Client: The target is a DUF3850 domain-containing protein from Planctomycetota, possibly just one domain of it, and the binder is an antibody Fv.

Target: MTYEEIFEYVDAEPFRPFRIQMVSGRTFDIRHPENIRVGEHAVVVFEYQSDNDRVFERFKMLGLSLIETIEHIDSPMAQN

Starting design: VH: EVQLVESGGVLVKPGGSLKLSCAASGFTFSKHDMSWVRQTPEKRLEWVATIKHKGNATYYTDDVKGRFTVSRDNARNNLFLQMSHLRSEDTGIYYCSRVEQFGDFEFWGRGTTLTVSS VL: DIQMTQSPTSLSVSVGETVTITCRISENVGILLAWYQQKEGKSPQLLVYAAAVPADGVPSRFSGSGSGTQYSLKINSLQSEDFGNYYCQHHKDGLSTFGGGTKVEIK

Backbone model:
């Protein structure tokens, strides 16, 4: 996927949570714009541990070419 | 590929006015915040101004408030800095940059040099 | 006003040495801190954003750390191409500030 395609999910107003699916099958759920940074060659997903300090515990770098799909996630009460 | 090209820097006398331009390409300009950053002859970096991609929100460092105006033309992918009442302290290299999601500046042009001297 | 102090102002070091540059900020900026390198005659280049995340193409010898009011950039086993100026930068509430810079030069 391209930078601009992914950035549109991050920059959306209103923001809607979305799921990144890697070609490996791994998934990453993005529930807030501050959980992700989109770069021209990679996406960084942040895992925060402390809400008050805005300190992330770790981050993961995902190559843009390894992202297979992105889809919006409904609320925890899924629709059928 | 993101490209930023600054232009318009020249020699100007104190009290003068000048408009700098930045041509952007390789990204959707209208969806990104943009900033001007300058570098003094002493090699200090100073953030100057930011213009948000939505609305007319602008931000300035205190030293330039009331003298500088940042603006943009989204149809032509141009960023501008209108400067007036120029001082010798305004001398430097002026860069434009795209503001990234955490306020960092990943892409920089080559800069345009302003000299304010009698 | 947020005060930002970058130290040291300069370093004279040899290739292979480990360098640490610090940035102290008068209030908590969280992860909104970045580090830049500028080589002679070039534009600045982003090294680290979000306090600790390396920018694209940055060698692994560069690492950022810190949170709250104190942040560091570490250069392990400095190479000849690493000489130049280094700057920290923070962002808060639409405003941005750079540190005073650190000149790293050959001993």
């Amino acid at each position: 996927m391209t930078y601009e395609e992914i950035f549109e999910y991050v920059d959306a107003e209103p923001f809607r949570p979305f799921r990144i699916q890697m070609v490996s099958g791994r998934t990453f759920d993005i529930r807030h714009p501050e959980n992700i940074r989109v770069g021209e060659h990679a996406v960084v997903v942040f895992e925060y541990q402390s809400d008050n300090d805005r300190v992330f515990e770790r981050f993961k770098m995902l190559g843009l070419s390894l992202i297979e799909t992105i889809e919006h996630i409904d609320s925890p009460m899924a629709q059928n | 590929e993101v490209q930023l090209v600054e232009s318009g820097g020249v020699l100007v006398k104190p009290g003068g006015s000048l408009k700098l331009s930045c041509a952007a390409s390789g990204f959707t300009f209208s969806k990104h915040d943009m900033s001007w950053v300058r570098q003094t002859p002493e090699k200090r970096l100073e953030w100057v101004a930011t213009i948000k991609h939505k609305g007319n929100a602008t931000y300035y460092t205190d030293d330039v408030k009331g003298r500088f105006t940042v603006s943009r033309d989204n149809a032509r992918n141009n960023l501008f800095l209108q400067m007036s009442h120029l001082r010798s302290e305004d001398t430097g290299i002026y860069y434009c940059s795209r503001v990234e999601q955490f306020g960092d500046f990943e892409f920089w042009g080559r800069g345009t040099t302003l000299t304010v001297s009698s | 006003d947020i005060q930002m102090t970058q130290s040291p102002t300069s370093l004279s070091v040899s290739v292979g040495e480990t360098v640490t540059i610090t940035c102290r900020i008068s209030e908590n900026v969280g992860i909104l801190l970045a580090w830049y390198q500028q080589k002679e005659g070039k534009s600045p280049q982003l090294l680290v954003y979000a306090a600790a995340v390396p920018a694209d193409g940055v060698p692994s010898r560069f690492s950022g750390s810190g949170s709250g009011t104190q942040y560091s950039l570490k250069i392990n086993s400095l190479q000849s191409e690493d000489f130049g100026n280094y700057y920290c930068q923070h962002h808060k509430d639409g405003l941005s500030t750079f540190g005073g810079g650190t000149k790293v030069e050959i001993k």

Where do they meet?

Consultant: At a site spanning helices, strands and loops, where Arg37 lies among acidic residues such as Glu13 and Glu40 and a hydrophobic patch of Val44, Phe46 and Phe59. Target residues have no prefix, while H: and L: mark the binder's heavy and light chains, each numbered sequentially. All structures and binding effects here are computed predictions, not laboratory measurements.

Client: What happens with H:His32→Met in CDR-H1 together with H:Arg98→Ile in CDR-H3?

Consultant: The pair is predicted to destabilize the complex greatly. Originally, both residues hydrogen-bond to Tyr3, with the histidine also resting against Phe7 and the arginine forming a salt bridge to Glu40. The candidate has no reliable placement. Losing those polar interactions is a plausible cause, though neither swap can be blamed individually.

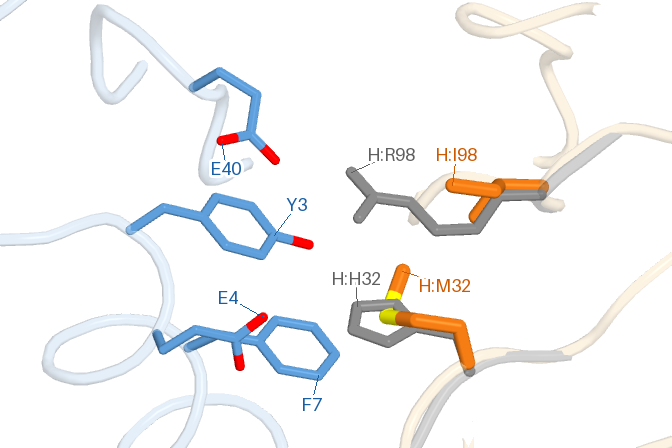
H:His32→Met and H:Arg98→Ile overlaid on the earlier pose near Tyr3, Phe7 and Glu40, with old side chains gray, new ones orange and target residues blue. Throughout, dashed lines are the polar contacts of just the one model drawn; a bond that most other predictions lack is treated as absent in the text.

Client: And H:Asp104→Val, in CDR-H3?

Consultant: That is predicted to destabilize the complex. The aspartate pairs with the positive charge of Arg37, which valine cannot do. This may be why the binder's position becomes uncertain.

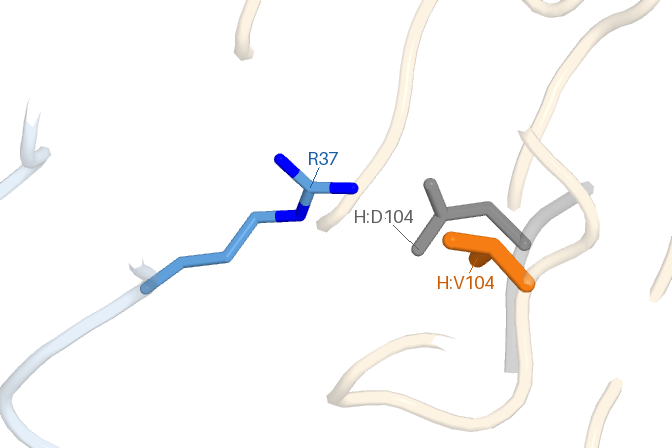
H:Asp104→Val beside the target's Arg37.

Client: What about H:His32→Leu with H:Arg98→Ile?

Consultant: Strong destabilization is predicted again, with no dependable pose. Like methionine, leucine cannot replace histidine's hydrogen bond to Tyr3. Both candidates also remove the salt bridge to Glu40, however, so their shared isoleucine could account for much of the damage.

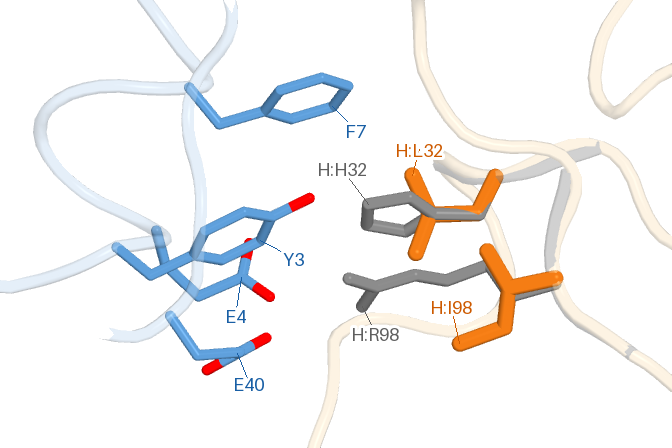
H:His32→Leu and H:Arg98→Ile on the earlier pose, with Tyr3, Glu4, Phe7 and Glu40.

Client: How does H:Gln101→Asp in CDR-H3 fare?

Consultant: It is predicted to destabilize the complex severely. Glutamine lies against Phe7 and Arg37 and hydrogen-bonds to the backbone of Ile36 and Val38. Aspartate is shorter and has no side-chain donor, so it probably cannot reproduce that fit, and no convincing arrangement emerges.

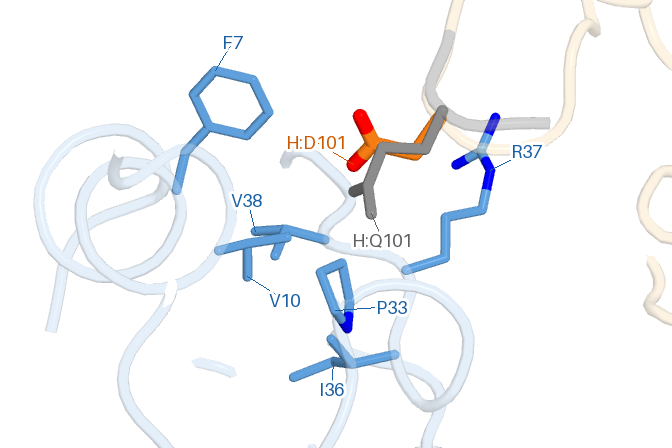
H:Gln101→Asp on the earlier pose, among Phe7, Ile36, Arg37 and Val38.

Client: On the light chain, what comes of L:Tyr49→Phe in the framework plus L:Val53→Phe in CDR-L2?

Consultant: A large predicted destabilization. The tyrosine contacts Arg37, and the valine nestles against Val44, Phe46 and Phe59. Afterward, the docking is uncertain. Phenylalanine may be too bulky for valine's place, but the missing tyrosine hydroxyl could also matter.

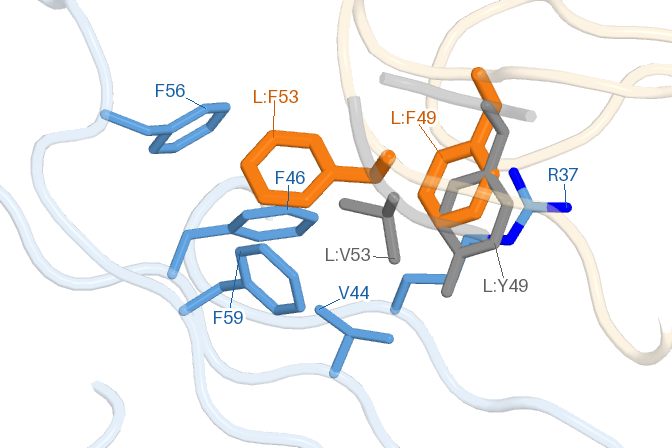
L:Tyr49→Phe and L:Val53→Phe with Arg37, Val44, Phe46 and Phe59.

Client: Suppose H:Glu100→Asn in CDR-H3 comes with L:Leu32→Arg in CDR-L1.

Consultant: Together they are predicted to destabilize the complex sharply. H:Glu100 sits against Arg37, whereas L:Leu32 has no consistent partner. The candidate cannot be placed with confidence. Both swaps make the binder more positive, which might disfavor its approach to Arg37.

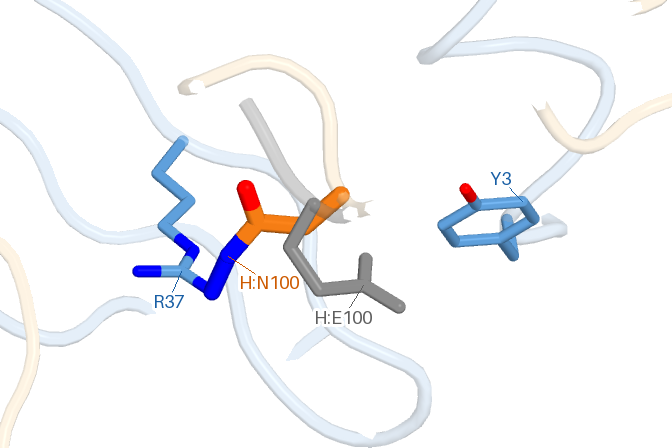
H:Glu100→Asn next to Arg37.

Client: What do H:Arg98→Tyr and H:Asp104→Leu do within CDR-H3?

Consultant: The complex is predicted to be far less stable. These swaps remove the charges that pair with Glu40 and Arg37, respectively, and leave no trustworthy pose. Neutral bulk seems a poor substitute for those salt bridges. The starting design remains the best design so far.

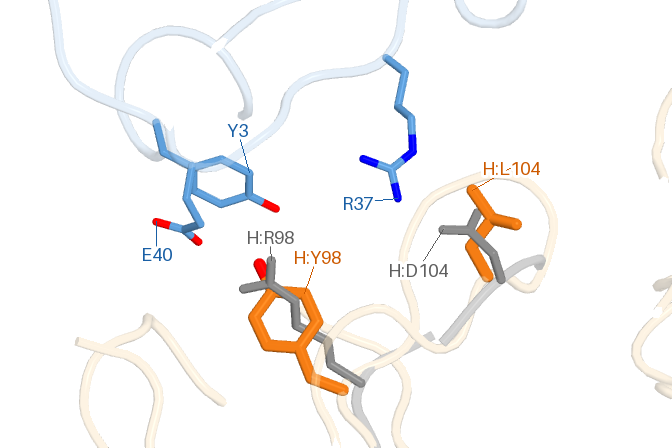
H:Arg98→Tyr and H:Asp104→Leu on the earlier pose, near Tyr3, Arg37 and Glu40.

Client: And H:His32→Gln by itself?

Consultant: This is predicted to stabilize the complex, and it is carried forward. Glutamine keeps the hydrogen bond to Tyr3 while giving up the packing against Phe7. Elsewhere, H:Lys54 gains a salt bridge to Asp11 and a hydrogen bond to its backbone, while the hydrogen bonds from H:Thr28 to Glu4 and H:Arg98 to Tyr3 disappear. A flexible polar residue may let the heavy chain settle toward Asp11 without releasing Tyr3.

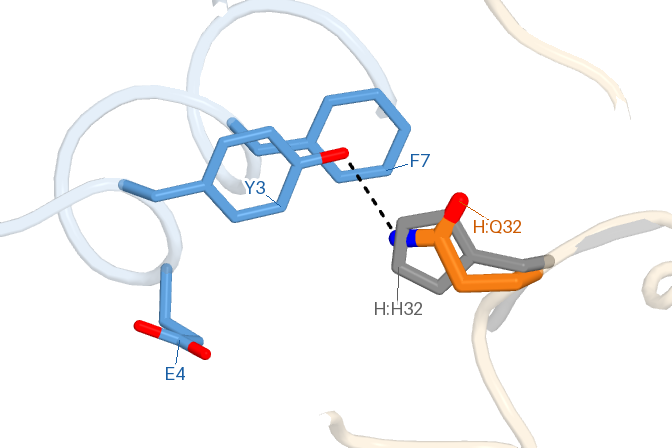
H:His32→Gln with Tyr3, Glu4 and Phe7.

Client: On that background, what does L:Asp56→Lys in CDR-L2 do?

Consultant: It is predicted to destabilize the complex greatly. Aspartate leans against His41, and with lysine there is no credible placement. A negative charge may suit that histidine's surroundings better, although this contact alone hardly explains so large an effect.

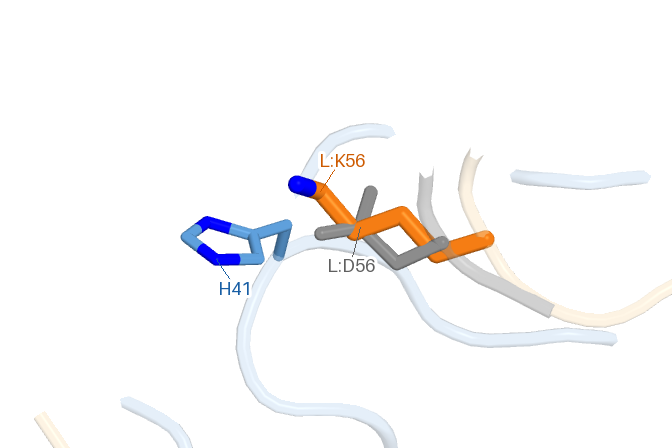
L:Asp56→Lys beside His41.

Client: How about H:Gln101→Arg?

Consultant: Predicted stability is essentially unchanged, so glutamine stays. The binder shifts, and arginine trades glutamine's contacts for packing against Glu34 and backbone-mediated hydrogen bonds with Asp53 and Arg54, at the price of nearing Arg54's like charge. Other contacts rearrange too: H:Lys31 switches from Glu8 to Glu13, H:Phe102 reaches Phe56, and H:Gln32 loses its bond to Tyr3. Gains and losses appear to cancel.

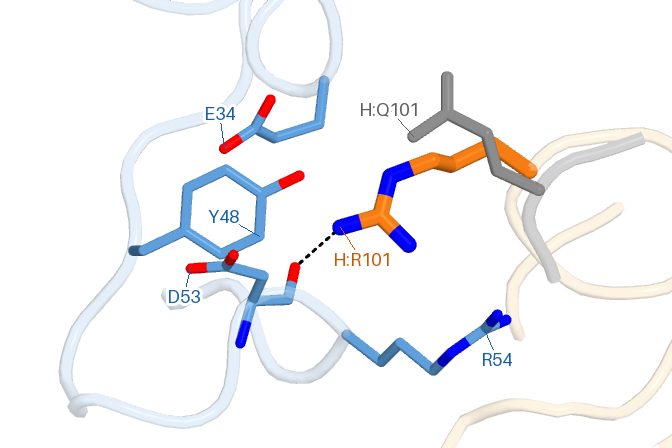
H:Gln101→Arg near Glu34, Tyr48, Asp53 and Arg54, with the old binder overlaid on the new pose.

Client: What follows from H:Lys54→Tyr in CDR-H2?

Consultant: The swap is predicted to destabilize the complex. Lysine forms salt bridges with Asp11 and Glu13 and hydrogen-bonds to the Asp11 backbone, whereas tyrosine only grazes Asp11. This acidic stretch apparently prefers a flexible positive side chain to an aromatic ring.

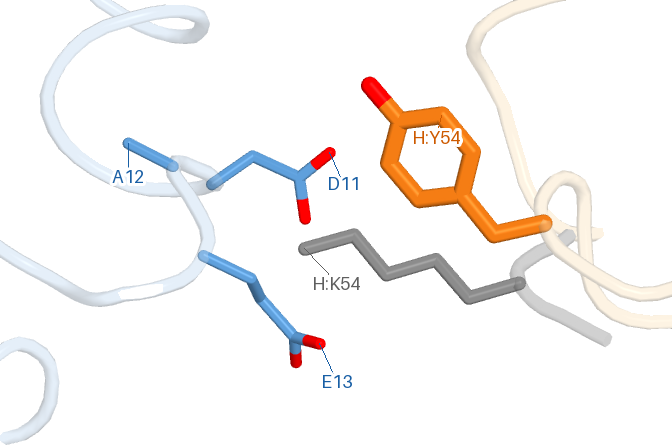
H:Lys54→Tyr alongside Asp11, Ala12 and Glu13.

Client: And L:Gly30→Leu, in CDR-L1?

Consultant: Here the prediction is a major destabilization. Glycine just brushes Arg54, and the leucine candidate has no well-defined pose. Leucine might crowd the neighboring target loop, but the contacts do not establish that.

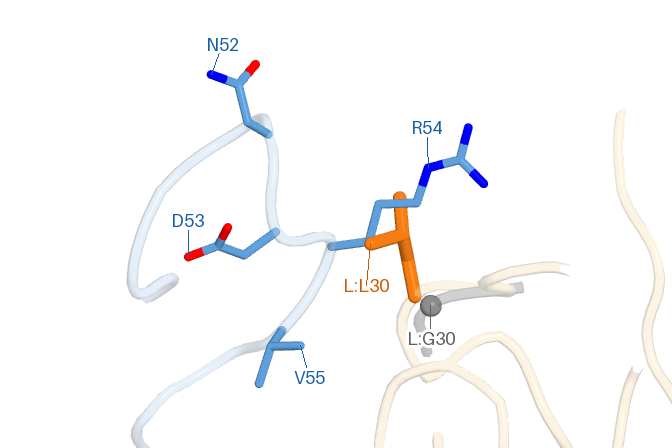
L:Gly30→Leu on the earlier pose, by Asn52, Asp53, Arg54 and Val55.

Client: What is the effect of H:Gly55→Arg in CDR-H2?

Consultant: It is predicted to stabilize the complex and joins H:Gln32 in the best design so far. Glycine makes no lasting contact, while arginine reaches Glu13 to form a salt bridge. The bridge between H:Lys31 and Glu8 drops out, but added positive charge facing this acidic stretch seems to outweigh that.

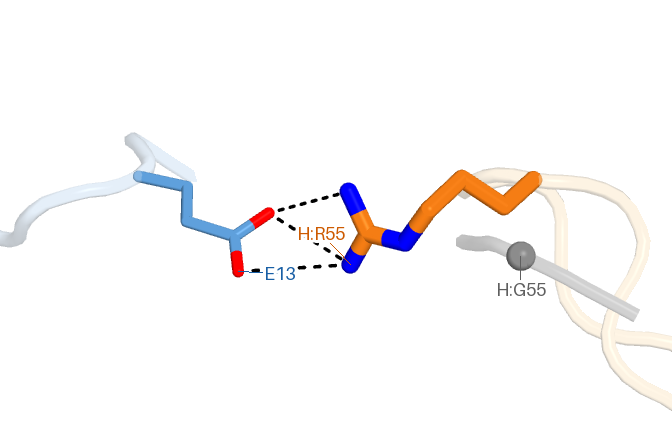
H:Gly55→Arg with the target's Glu13.

Client: How does L:Gly30→Pro turn out?

Consultant: Proline is predicted to stabilize the complex, so it is kept too. Where glycine only skims Arg54, it rests against Val55. L:Ala50 takes over contact with Phe56 from L:Ile31, and H:Gln32 loses some packing against Tyr3. The compact ring may steady the loop while fitting where the longer leucine cannot, so one poor substitution need not rule out a position.

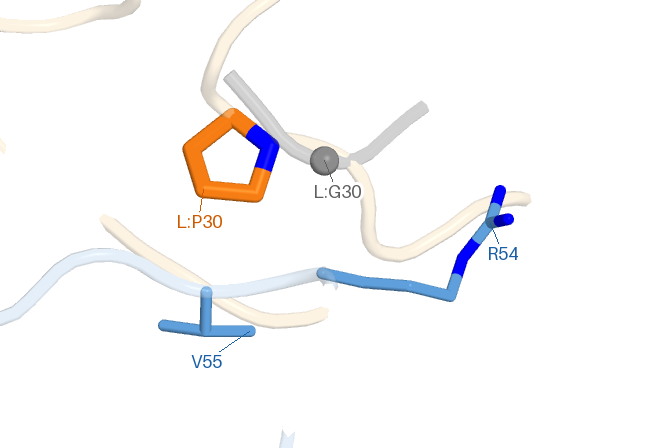
L:Gly30→Pro near Arg54 and Val55, with the old binder overlaid on the new pose.

Client: What about H:Phe102→Trp combined with H:Asp104→Tyr in CDR-H3?

Consultant: That candidate is predicted to destabilize the complex heavily. Tryptophan retains phenylalanine's contacts with Glu34, Arg37 and Phe46 and adds Ile36. Tyrosine lies against Arg37 and hydrogen-bonds to it, but aspartate's salt bridge is gone, as is H:Glu100's contact with Arg37. The lost charge is a likely culprit, consistent with the valine and leucine candidates at H:104, though tryptophan's share is unknown.

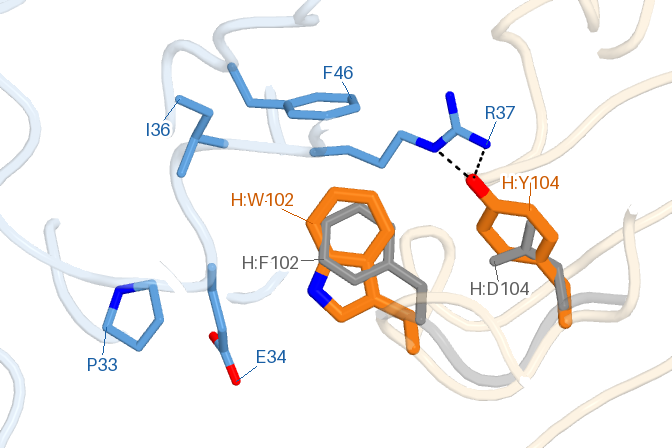
H:Phe102→Trp and H:Asp104→Tyr among Glu34, Ile36, Arg37 and Phe46.

Client: And H:Phe107→Tyr in CDR-H3 with L:Leu32→Tyr in CDR-L1?

Consultant: These are predicted to stabilize the complex, and both are retained. H:Tyr107 sits against Glu40 just as phenylalanine does. L:Tyr32 hydrogen-bonds to Glu34, where leucine has no regular contact, while L:Pro30 loses touch with Val55. The new hydrogen bond could explain the gain, but neither swap is assessed alone.

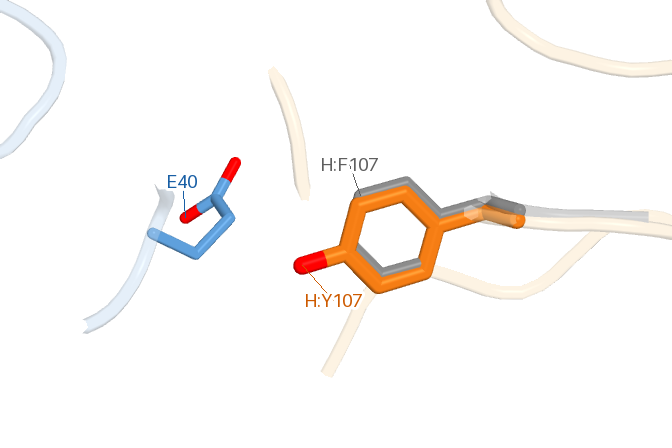
H:Phe107→Tyr beside Glu40.

Client: Which design is best overall?

Consultant: The one combining H:His32→Gln, H:Gly55→Arg, H:Phe107→Tyr, L:Gly30→Pro and L:Leu32→Tyr. It is predicted to form a far more stable complex than the starting design, with a confidently modelled interface.

Final design: VH: EVQLVESGGVLVKPGGSLKLSCAASGFTFSKQDMSWVRQTPEKRLEWVATIKHKRNATYYTDDVKGRFTVSRDNARNNLFLQMSHLRSEDTGIYYCSRVEQFGDFEYWGRGTTLTVSS VL: DIQMTQSPTSLSVSVGETVTITCRISENVPIYLAWYQQKEGKSPQLLVYAAAVPADGVPSRFSGSGSGTQYSLKINSLQSEDFGNYYCQHHKDGLSTFGGGTKVEIK

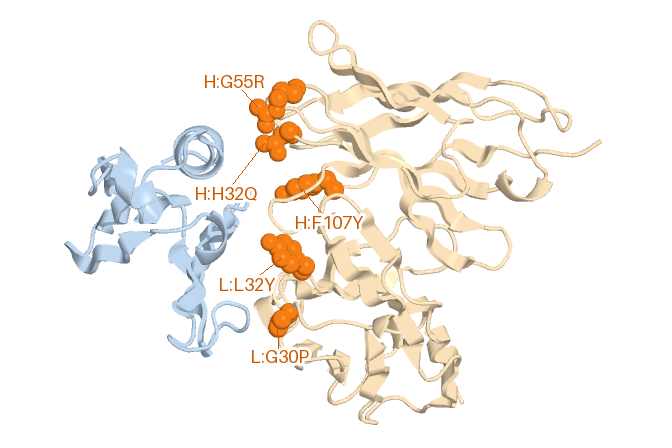
The whole final complex, with the target pale blue, the binder pale orange and side chains that differ from the start as orange spheres.

Client: So what does this target want from a binder?

Consultant: The predictions favor a CDR-H3 that matches the target's charges: acidic H:Asp104 and H:Glu106 for Arg37, and basic H:Arg98 for Glu40. H:Gln101 supplies an amide for the backbone of Ile36 and Val38, although arginine does about as well in a shifted pose. Aromatic H:Phe102 and L:Tyr49 pack against Arg37.

Around that core, they favor positive side chains at H:54 and H:55 for Asp11 and Glu13, and hydrogen-bonding ones at H:32 for Tyr3 and probably L:32 for Glu34. Small hydrophobic L:Ala50 and L:Val53 cover the patch around Phe46, and proline suits L:30, perhaps through loop shape, since its Val55 contact does not persist.

They argue against removing the charge at H:104 or H:54, reversing it at L:56, and placing aspartate at H:101 or leucine at L:30. Neutral replacements at H:98, hydrophobic ones at H:32, phenylalanine at L:53 and arginine at L:32 also look risky, though that evidence comes only from paired swaps. Overall, extra packing appears to be poor compensation for a lost salt bridge on this target.